# Nanobody substitutions against Enterococcus phosphoglycerate mutase

The target is phosphoglycerate mutase from Enterococcus: MTRFYFLRHGITEINEQRRFNGGRVDSPLTPEGIEQTKKLRPFFANLRFDTIYVSPQFRAQTTLQLAVNPNQYVVDERLREFYFGDWEGIPFEDVPKETRQLYRNHPEAFPTADYQMESYEEVFARGKAVVDELARRFPDGHVLIAGHGVHLTLLIQCLLGNGIADFRKDGLLPNASVTIVDYQLHTPQAQLIQWAITGK

The starting nanobody, numbered sequentially along its chain: QVQLVESGGGLVQPGGSLRLSCAASGFTFSSSIMSWVRQAPGEGFEWVSSIDYVGITQDGDSAKGRFTTSRDDAKNTLYLQMSNLQPEDTGVYYCATGPFSIYGLEFDSWGQGTQVTVSS

The two are predicted to dock like this:
């Protein structure tokens, strides 16, 4: 099996402002986000990875540099956060409560196309393509993927055998957290090793 | 109060070079993402480049291969080194910061801009 380590970026200004932090916006990590990210250094100090992949977005790359400071890594566009379309960067409260509840509670029924969003099927598919490629190249390896809350939570939950309807059942991954999954190419379900490790 | 002051613009011949500077104050520069944006005469804004506080850069299509973005945190200064300038690079160049969307060109704070004119 390939051991995947999924790192969600630290807290950003857009997160703190309670705005939609999607695939086409960016902001710096907050001072709290930087501190929390640095607390992951002891966890990573004892690990070696066969490869490291990261989202092109600054918040993910900055998190990777602060937590790991790798010699080599690959920037992959397929690891971008969910694209929120018309909602990119706007405050949560600017979206009507009923619409936000439908978005949050019924992702399988939410009309993403009406808001110029990516579909959840597309978002899962681009993450799955990365995972399958790396599982083929490193069938017994250790792989780090640095990315984003919605994308990684969706990807991990679907790898574990859940569906789009319930990918938020355990909440989104916390900021500055690592989730470990063992996955074998062409198997129906990955194995969860540890959920949402944070620095302490 | 956030202040961004661009300088180093001017008239240059095609193929020439310019170095733009942006002096920043009123916020913690060393933990910011800084961006360059330009506006050609009669056109909308175009994102040129961004740099974060660990030195990671992202370049727009106009900047790739010709422009280099850098920062000096000790001087609270953002730089844009432009080379092989062409007439289509003519415009007002702005320094910007804060949470941003490069696709919407939305930034919390903008400077007043500096004029770059590329003409024979």
């Amino acid at each position: 099996m390939t051991r995947f380590y999924f790192l969600r970026h630290g807290i950003t200004e857009i997160n703190e402002q309670r705005r939609f932090n999607g695939g086409r916006v960016d902001s710096p990590l907050t001072p709290e986000g930087i501190e929390q990210t640095k607390k992951l250094r002891p966890f990573f100090a004892n690990l070696r990875f066969d490869t490291i992949y990261v989202s092109p977005q600054f918040r993910a790359q900055t998190t990777l540099q602060l937590a790991v400071n790798p010699n080599q890594y690959v920037v992959d566009e397929r690891l971008r956060e969910f694209y929120f379309g018309d909602w990119e960067g706007i405050p949560f409260e600017d979206v009507p409560k009923e619409t936000r509840q439908l978005y949050r509670n019924h992702p399988e029924a939410f009309p993403t196309a009406d808001y110029q969003m990516e579909s959840y099927e597309e978002v899962f598919a681009r993450g799955k393509a990365v995972v399958d490629e790396l599982a083929r190249r490193f069938p017994d390896g250790h792989v780090l993927i640095a990315g984003h809350g919605v994308h990684l939570t969706l990807l991990i939950q679907c790898l574990l055998g859940n569906g789009i309807a319930d990918f938020r059942k355990d909440g989104l991954l916390p900021n500055a957290s690592v989730t470990i999954v063992d996955y074998q190419l062409h198997t129906p379900q990955a194995q969860l090793i540890q959920w949402a490790i944070t620095g302490k | 109060q956030v202040q961004l002051v661009e300088s180093g613009g001017g008239l240059v011949q095609p193929g020439g070079s310019l170095r733009l500077s942006c002096a920043a104050s009123g916020f913690t520069f060393s933990s910011s993402i800084m961006s360059w944006v330009r506006q050609a005469p009669g056109e909308g804004f175009e994102w040129v480049s961004s740099i974060d506080y660990v030195g990671i850069t992202q370049d727009g299509d106009s900047a790739k291969g010709r422009f280099t973005t850098s920062r000096d945190d000790a001087k609270n200064t953002l730089y844009l080194q432009m080379s092989n300038l062409q007439p289509e690079d003519t415009g007002v160049y702005y320094c910007a910061t804060g949470p941003f969307s490069i696709y919407g060109l939305e930034f919390d704070s903008w400077g007043q801009g500096t004029q770059v004119t590329v003409s024979s």

Every structure and binding outcome here is a computed prediction, and none has been measured.

## S31R, Y53H and S101I

Q: How does a mutant carrying S31R, Y53H and S101I, one in each binding loop, compare with the start?

A: It comes out ahead in the prediction and becomes the baseline. R31 reaches target P31, while H53 trades target I34 for P28 and keeps T62. I101 gives up serine's hydrogen bond to target R24, but meets F58 and takes over a backbone bond to D26 from binder F100. No single substitution can claim the credit.

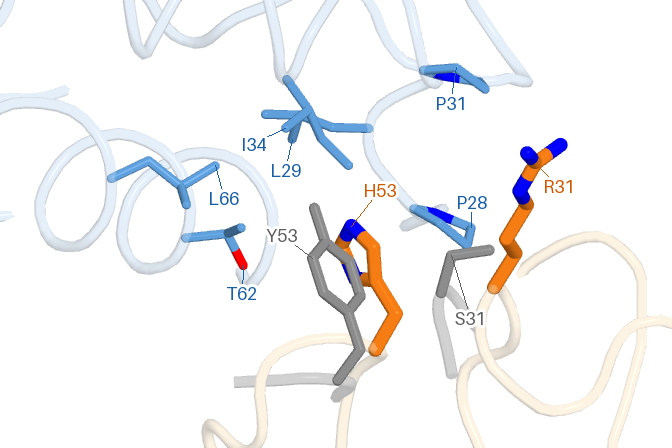
Y53H and S31R near target P28, P31 and T62, with old side chains gray, new ones orange and target residues blue. Here and below, any dashes link polar atoms that lie close in one sampled model; the text goes by what most predictions agree on, which may be fewer bonds.

## D52S

Q: What does D52S do in CDR2?

A: It is predicted to impair binding, so D52 stays. Serine still touches target F58 but loses the hydrogen bond to T62, probably because it is too short. Binder I101 also slips off target F58.

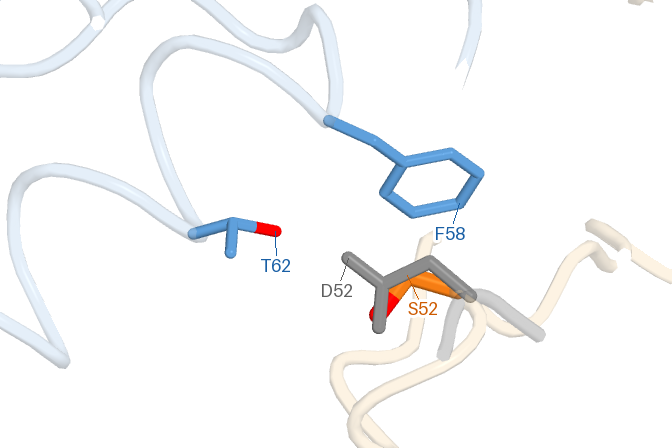
D52S beside target F58 and T62.

## V54I

Q: Does the extra carbon of V54I matter?

A: V54I is predicted to improve binding and joins the baseline. Both side chains rest against T62 on a target helix. Isoleucine may fill the space better, though no new contact accounts for the gain.

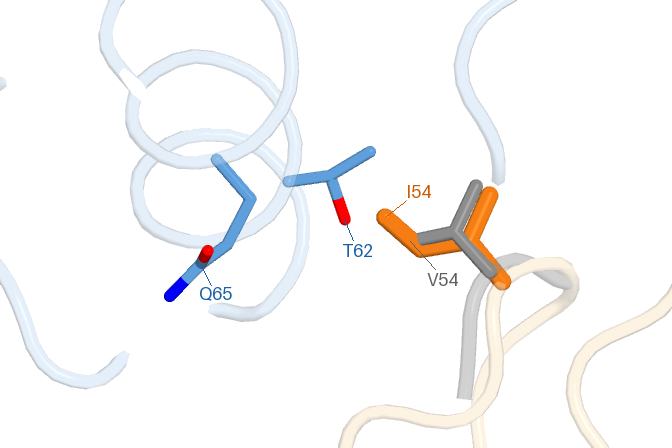
V54I with target T62 and Q65.

## F100S

Q: What happens when F100S removes a ring from CDR3?

A: The mutant comes out behind in the prediction and is dropped. Phenylalanine lies against target I14 and R19, whereas serine only grazes V25 and D26. Lost nonpolar contact is the likely cost.

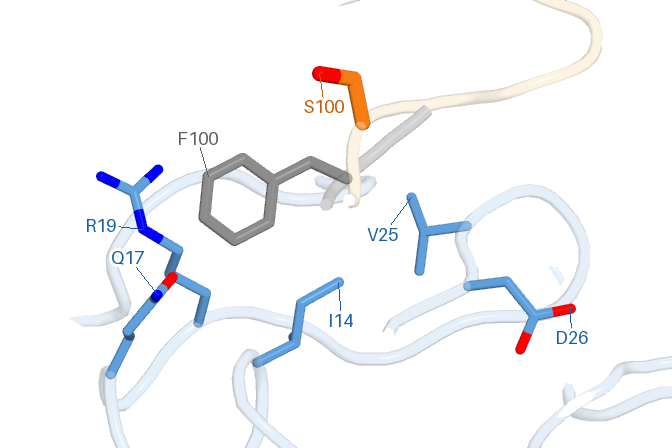
F100S among target I14, R19, V25 and D26.

## H53K

Q: How does H53K fare in CDR2?

A: It is predicted to impair binding severely, and H53 remains. Histidine sits against the target loop at P28 and L29. The lysine mutant cannot be placed reliably, so there are no trustworthy contacts to explain the loss.

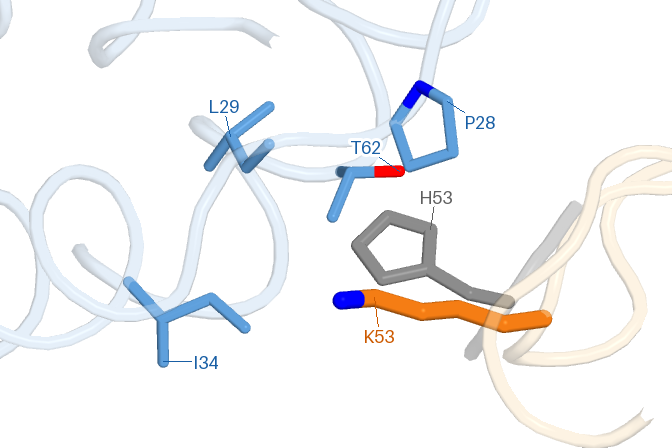
H53K near target P28 and L29.

## H53Y

Q: What about H53Y, which restores the starting residue?

A: This mutant comes out far behind in the prediction and is set aside. Tyrosine touches target T62 in place of P28 and L29, while binder I54 gains target Q65. In these surroundings, the smaller histidine seems to fit the loop better.

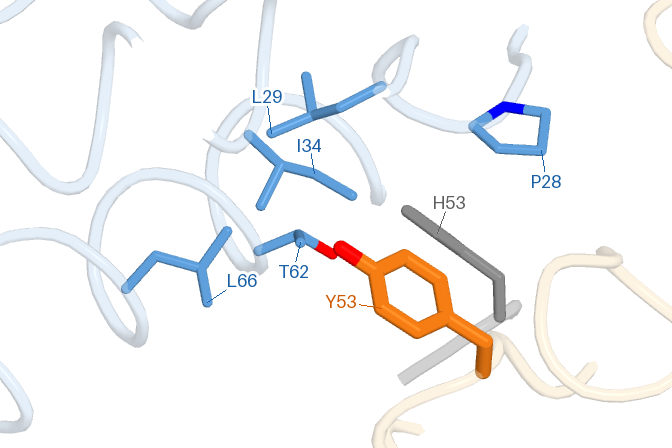
H53Y with target P28, L29 and T62.

## Q58K

Q: What does a positive charge from Q58K change?

A: Predicted binding is about the same, so the binder keeps Q58. Lysine loses the hydrogen bond to the backbone of target P56 but still leans on target F58, suggesting that this bond contributes little.

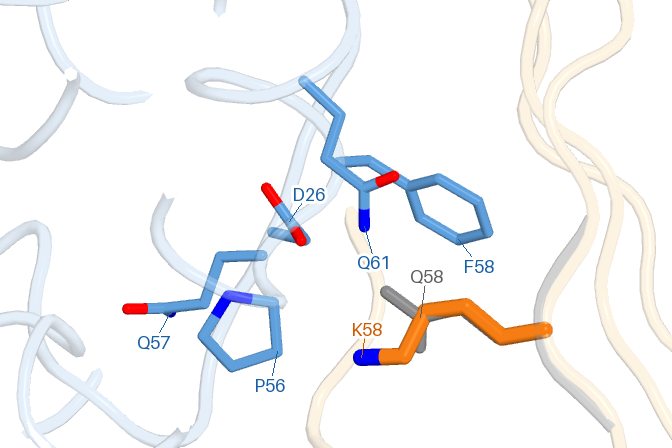
Binder Q58K beside target P56, Q57 and F58.

## L105G

Q: What follows when L105G strips a side chain from CDR3?

A: The mutant comes out ahead in the prediction and is the new baseline. Neither residue touches the target consistently, and binder I33 loses contact with target D26. Glycine might let the loop bend more comfortably, but the contacts do not explain the gain.

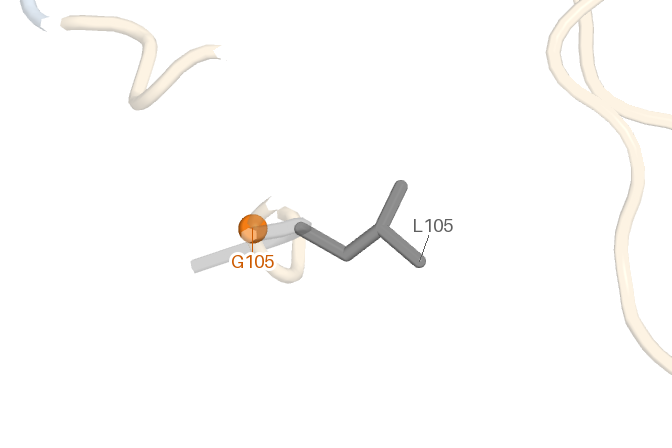
L105G, with no target residue close enough to draw.

## I33Y

Q: How does the larger side chain of I33Y do in CDR1?

A: It is predicted to impair binding sharply, so I33 stays. Tyrosine keeps target S27, P28 and F58, adds D26 and hydrogen-bonds to the S27 backbone. However, binder H53 loses target L29, so the added contacts may come at a neighbor's expense.

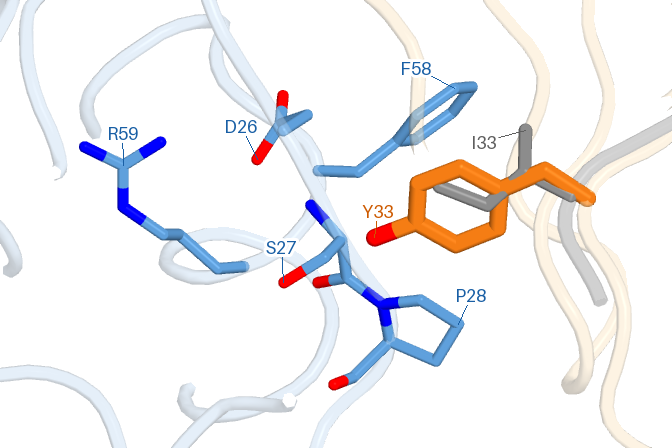
I33Y among target D26, S27, P28 and F58.

## S32V and I51Y

Q: What do S32V and I51Y do together?

A: The pair comes out far behind in the prediction and is discarded. In the baseline, S32 only brushes target P28, and I51 makes similarly faint contact with target F58. The mutant has no dependable binding position, leaving the cause unclear.

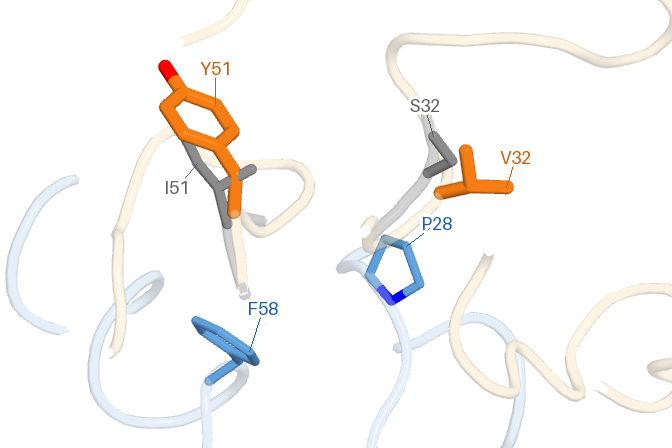
I51Y and S32V, overlaid on the baseline pose near target P28 and F58.

## F100R

Q: What is the effect of exchanging a ring for a charge with F100R?

A: It is predicted to impair binding greatly and is not kept. Arginine retains target I14, loses S27 and brings its positive charge close to R19, where repulsion is plausible. Binder H53 and Y103 also lose target L29 and V25, respectively.

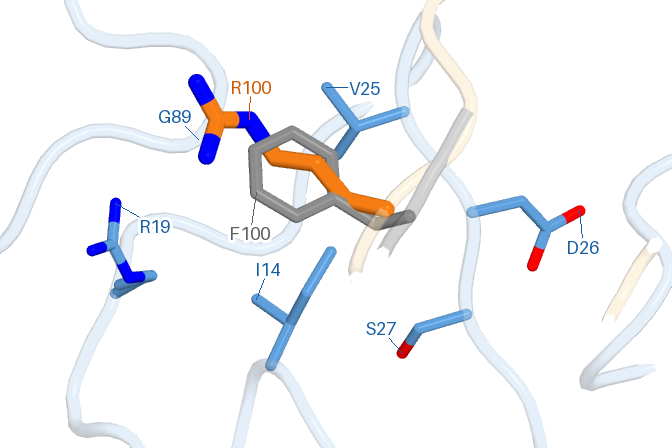
F100R near target I14, R19 and S27.

## F100Y and I101Y

Q: How do adjacent tyrosines, F100Y and I101Y, fare in CDR3?

A: Together they are predicted to improve binding, and both enter the baseline. Y100 keeps target I14 and exchanges S27 for V25. Y101 preserves the backbone bond to target D26 and the contacts with D26 and F58.

Nearby, binder I33 regains target D26, and binder Y103 adds a hydrogen bond to target R24 and contact with Q57. The loop may settle more snugly, though neither tyrosine is tested alone.

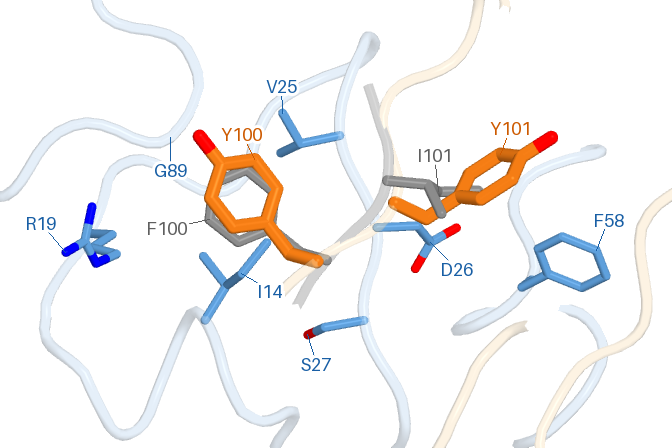
F100Y and I101Y with target I14, V25, D26 and F58.

## I56L

Q: Does moving a side-chain branch with I56L make a difference?

A: The mutant comes out roughly level in the prediction, and I56 remains. Leucine holds on to target F58 and Q61 but loses Q65, a helix contact that appears dispensable.

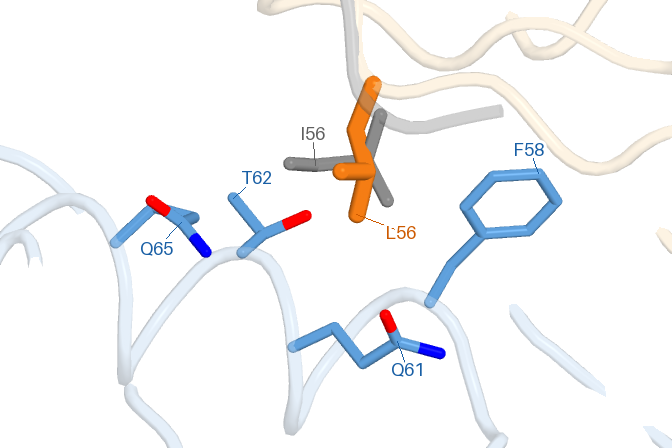
I56L alongside target F58, Q61 and Q65.

## Y100Q

Q: What happens when Y100Q puts an amide in place of the ring?

A: It comes out far behind in the prediction, so Y100 stays. Glutamine keeps target I14, loses V25 and reaches G89, hydrogen-bonding to its backbone. That bond apparently cannot replace a broad aromatic surface, in line with the serine and arginine results here.

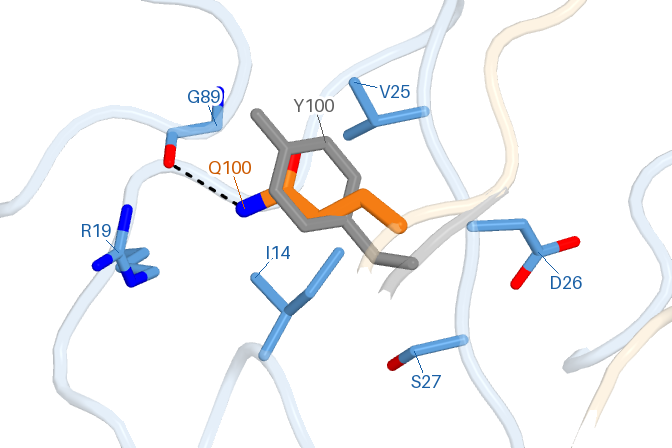
Y100Q near target I14, V25 and G89.

## Q58A

Q: What does trimming the binder's glutamine with Q58A do?

A: Predicted binding is essentially unchanged, and the baseline stands. Like lysine, alanine touches target F58 without bonding to P56, further evidence that this hydrogen bond is optional.

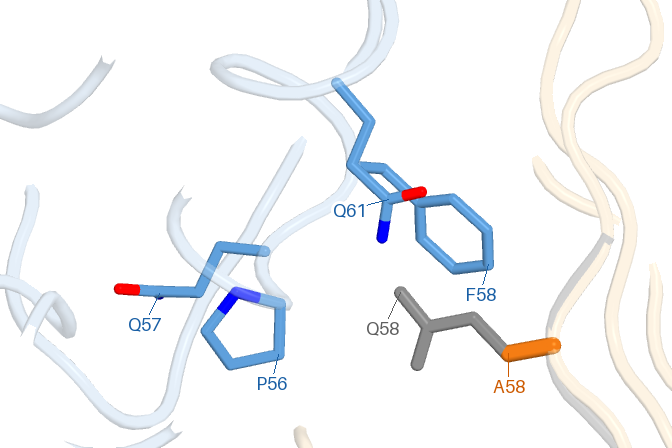
Binder Q58A beside target P56 and F58.

## I102E

Q: How does the negative charge of I102E play out in CDR3?

A: It is predicted to impair binding heavily, so I102 is retained. Isoleucine lies against target R24. Glutamate might seem a natural partner for arginine, but no reliable bound arrangement emerges. Nonpolar contact may matter more here, though that is only an inference.

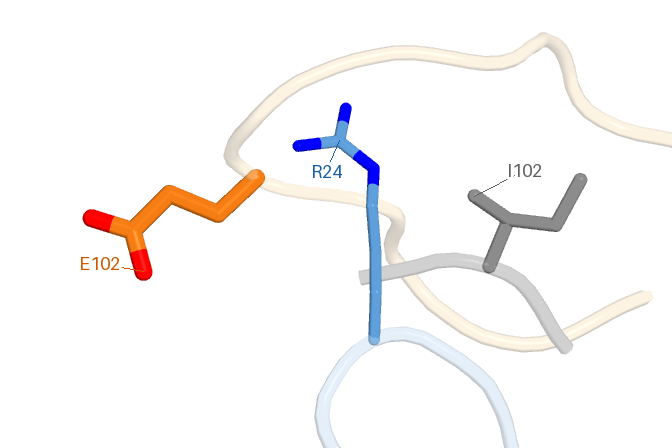
I102E, overlaid on the baseline pose beside target R24.

## I33F, D52N and H53Y

Q: What comes of combining I33F, D52N and H53Y?

A: The mutant finishes about even in the prediction and is not adopted. F33 keeps isoleucine's target partners, and N52 preserves both contact with target F58 and the hydrogen bond to T62. Y53 retains target P28 and the bond to the L29 backbone. Elsewhere, gains and losses are mixed: binder R31, for instance, trades target P31 for a bond to L29.

H53Y alone fares far worse on an earlier baseline, so its effect seems to depend on the surrounding residues.

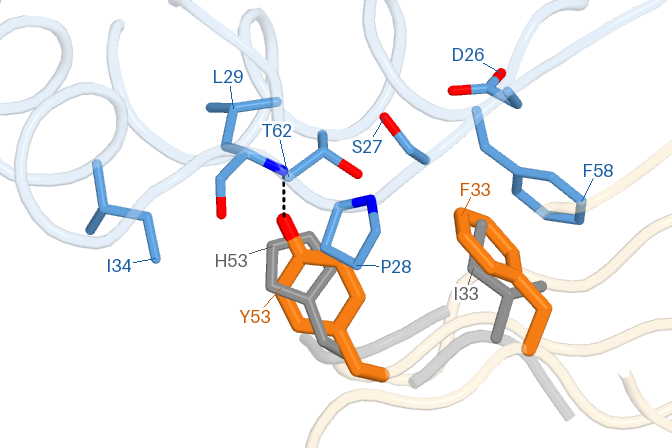
I33F and H53Y near target P28, L29, F58 and T62.

## The final design

The best design carries S31R, Y53H, V54I, F100Y, S101Y and L105G. It comes out far ahead of the start in the prediction, with a confidently modelled interface.

Its sequence: QVQLVESGGGLVQPGGSLRLSCAASGFTFSRSIMSWVRQAPGEGFEWVSSIDHIGITQDGDSAKGRFTTSRDDAKNTLYLQMSNLQPEDTGVYYCATGPYYIYGGEFDSWGQGTQVTVSS

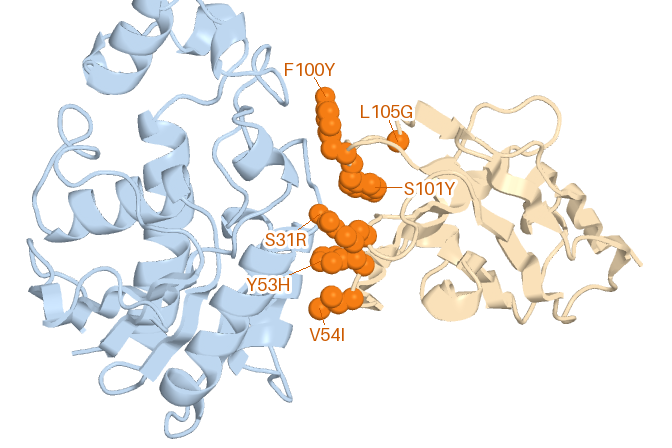
The final complex, with the target pale blue, the binder pale orange and side chains that differ from the start as orange spheres.

## What this target wants from a binder

The predictions favor a binder that surrounds target F58 and follows the loop from R24 to L29. Binder I33, S50, D52, I56, Q58 and Y101 gather around that phenylalanine, while Y101 and Y103 pair backbone to backbone with target D26 and R24. Binder R31 adds a salt bridge to target E13.

On the binder, the favored side chains are an aromatic ring at 100, a hydrogen-bonding group at 52 that reaches target T62, and isoleucine at 33, 54 and 102. Histidine is the safest choice at 53, and glycine is preferred to leucine at 105. Position 56 accepts leucine, and 58 tolerates lysine or alanine.

The predictions argue against serine at 52, lysine at 53, glutamate at 102, the S32V and I51Y pair, and removing the ring at 100. Tyrosine introduced alone at 33 or 53 is also best avoided. As I33Y and Y100Q show, an added hydrogen bond does not guarantee better predicted binding.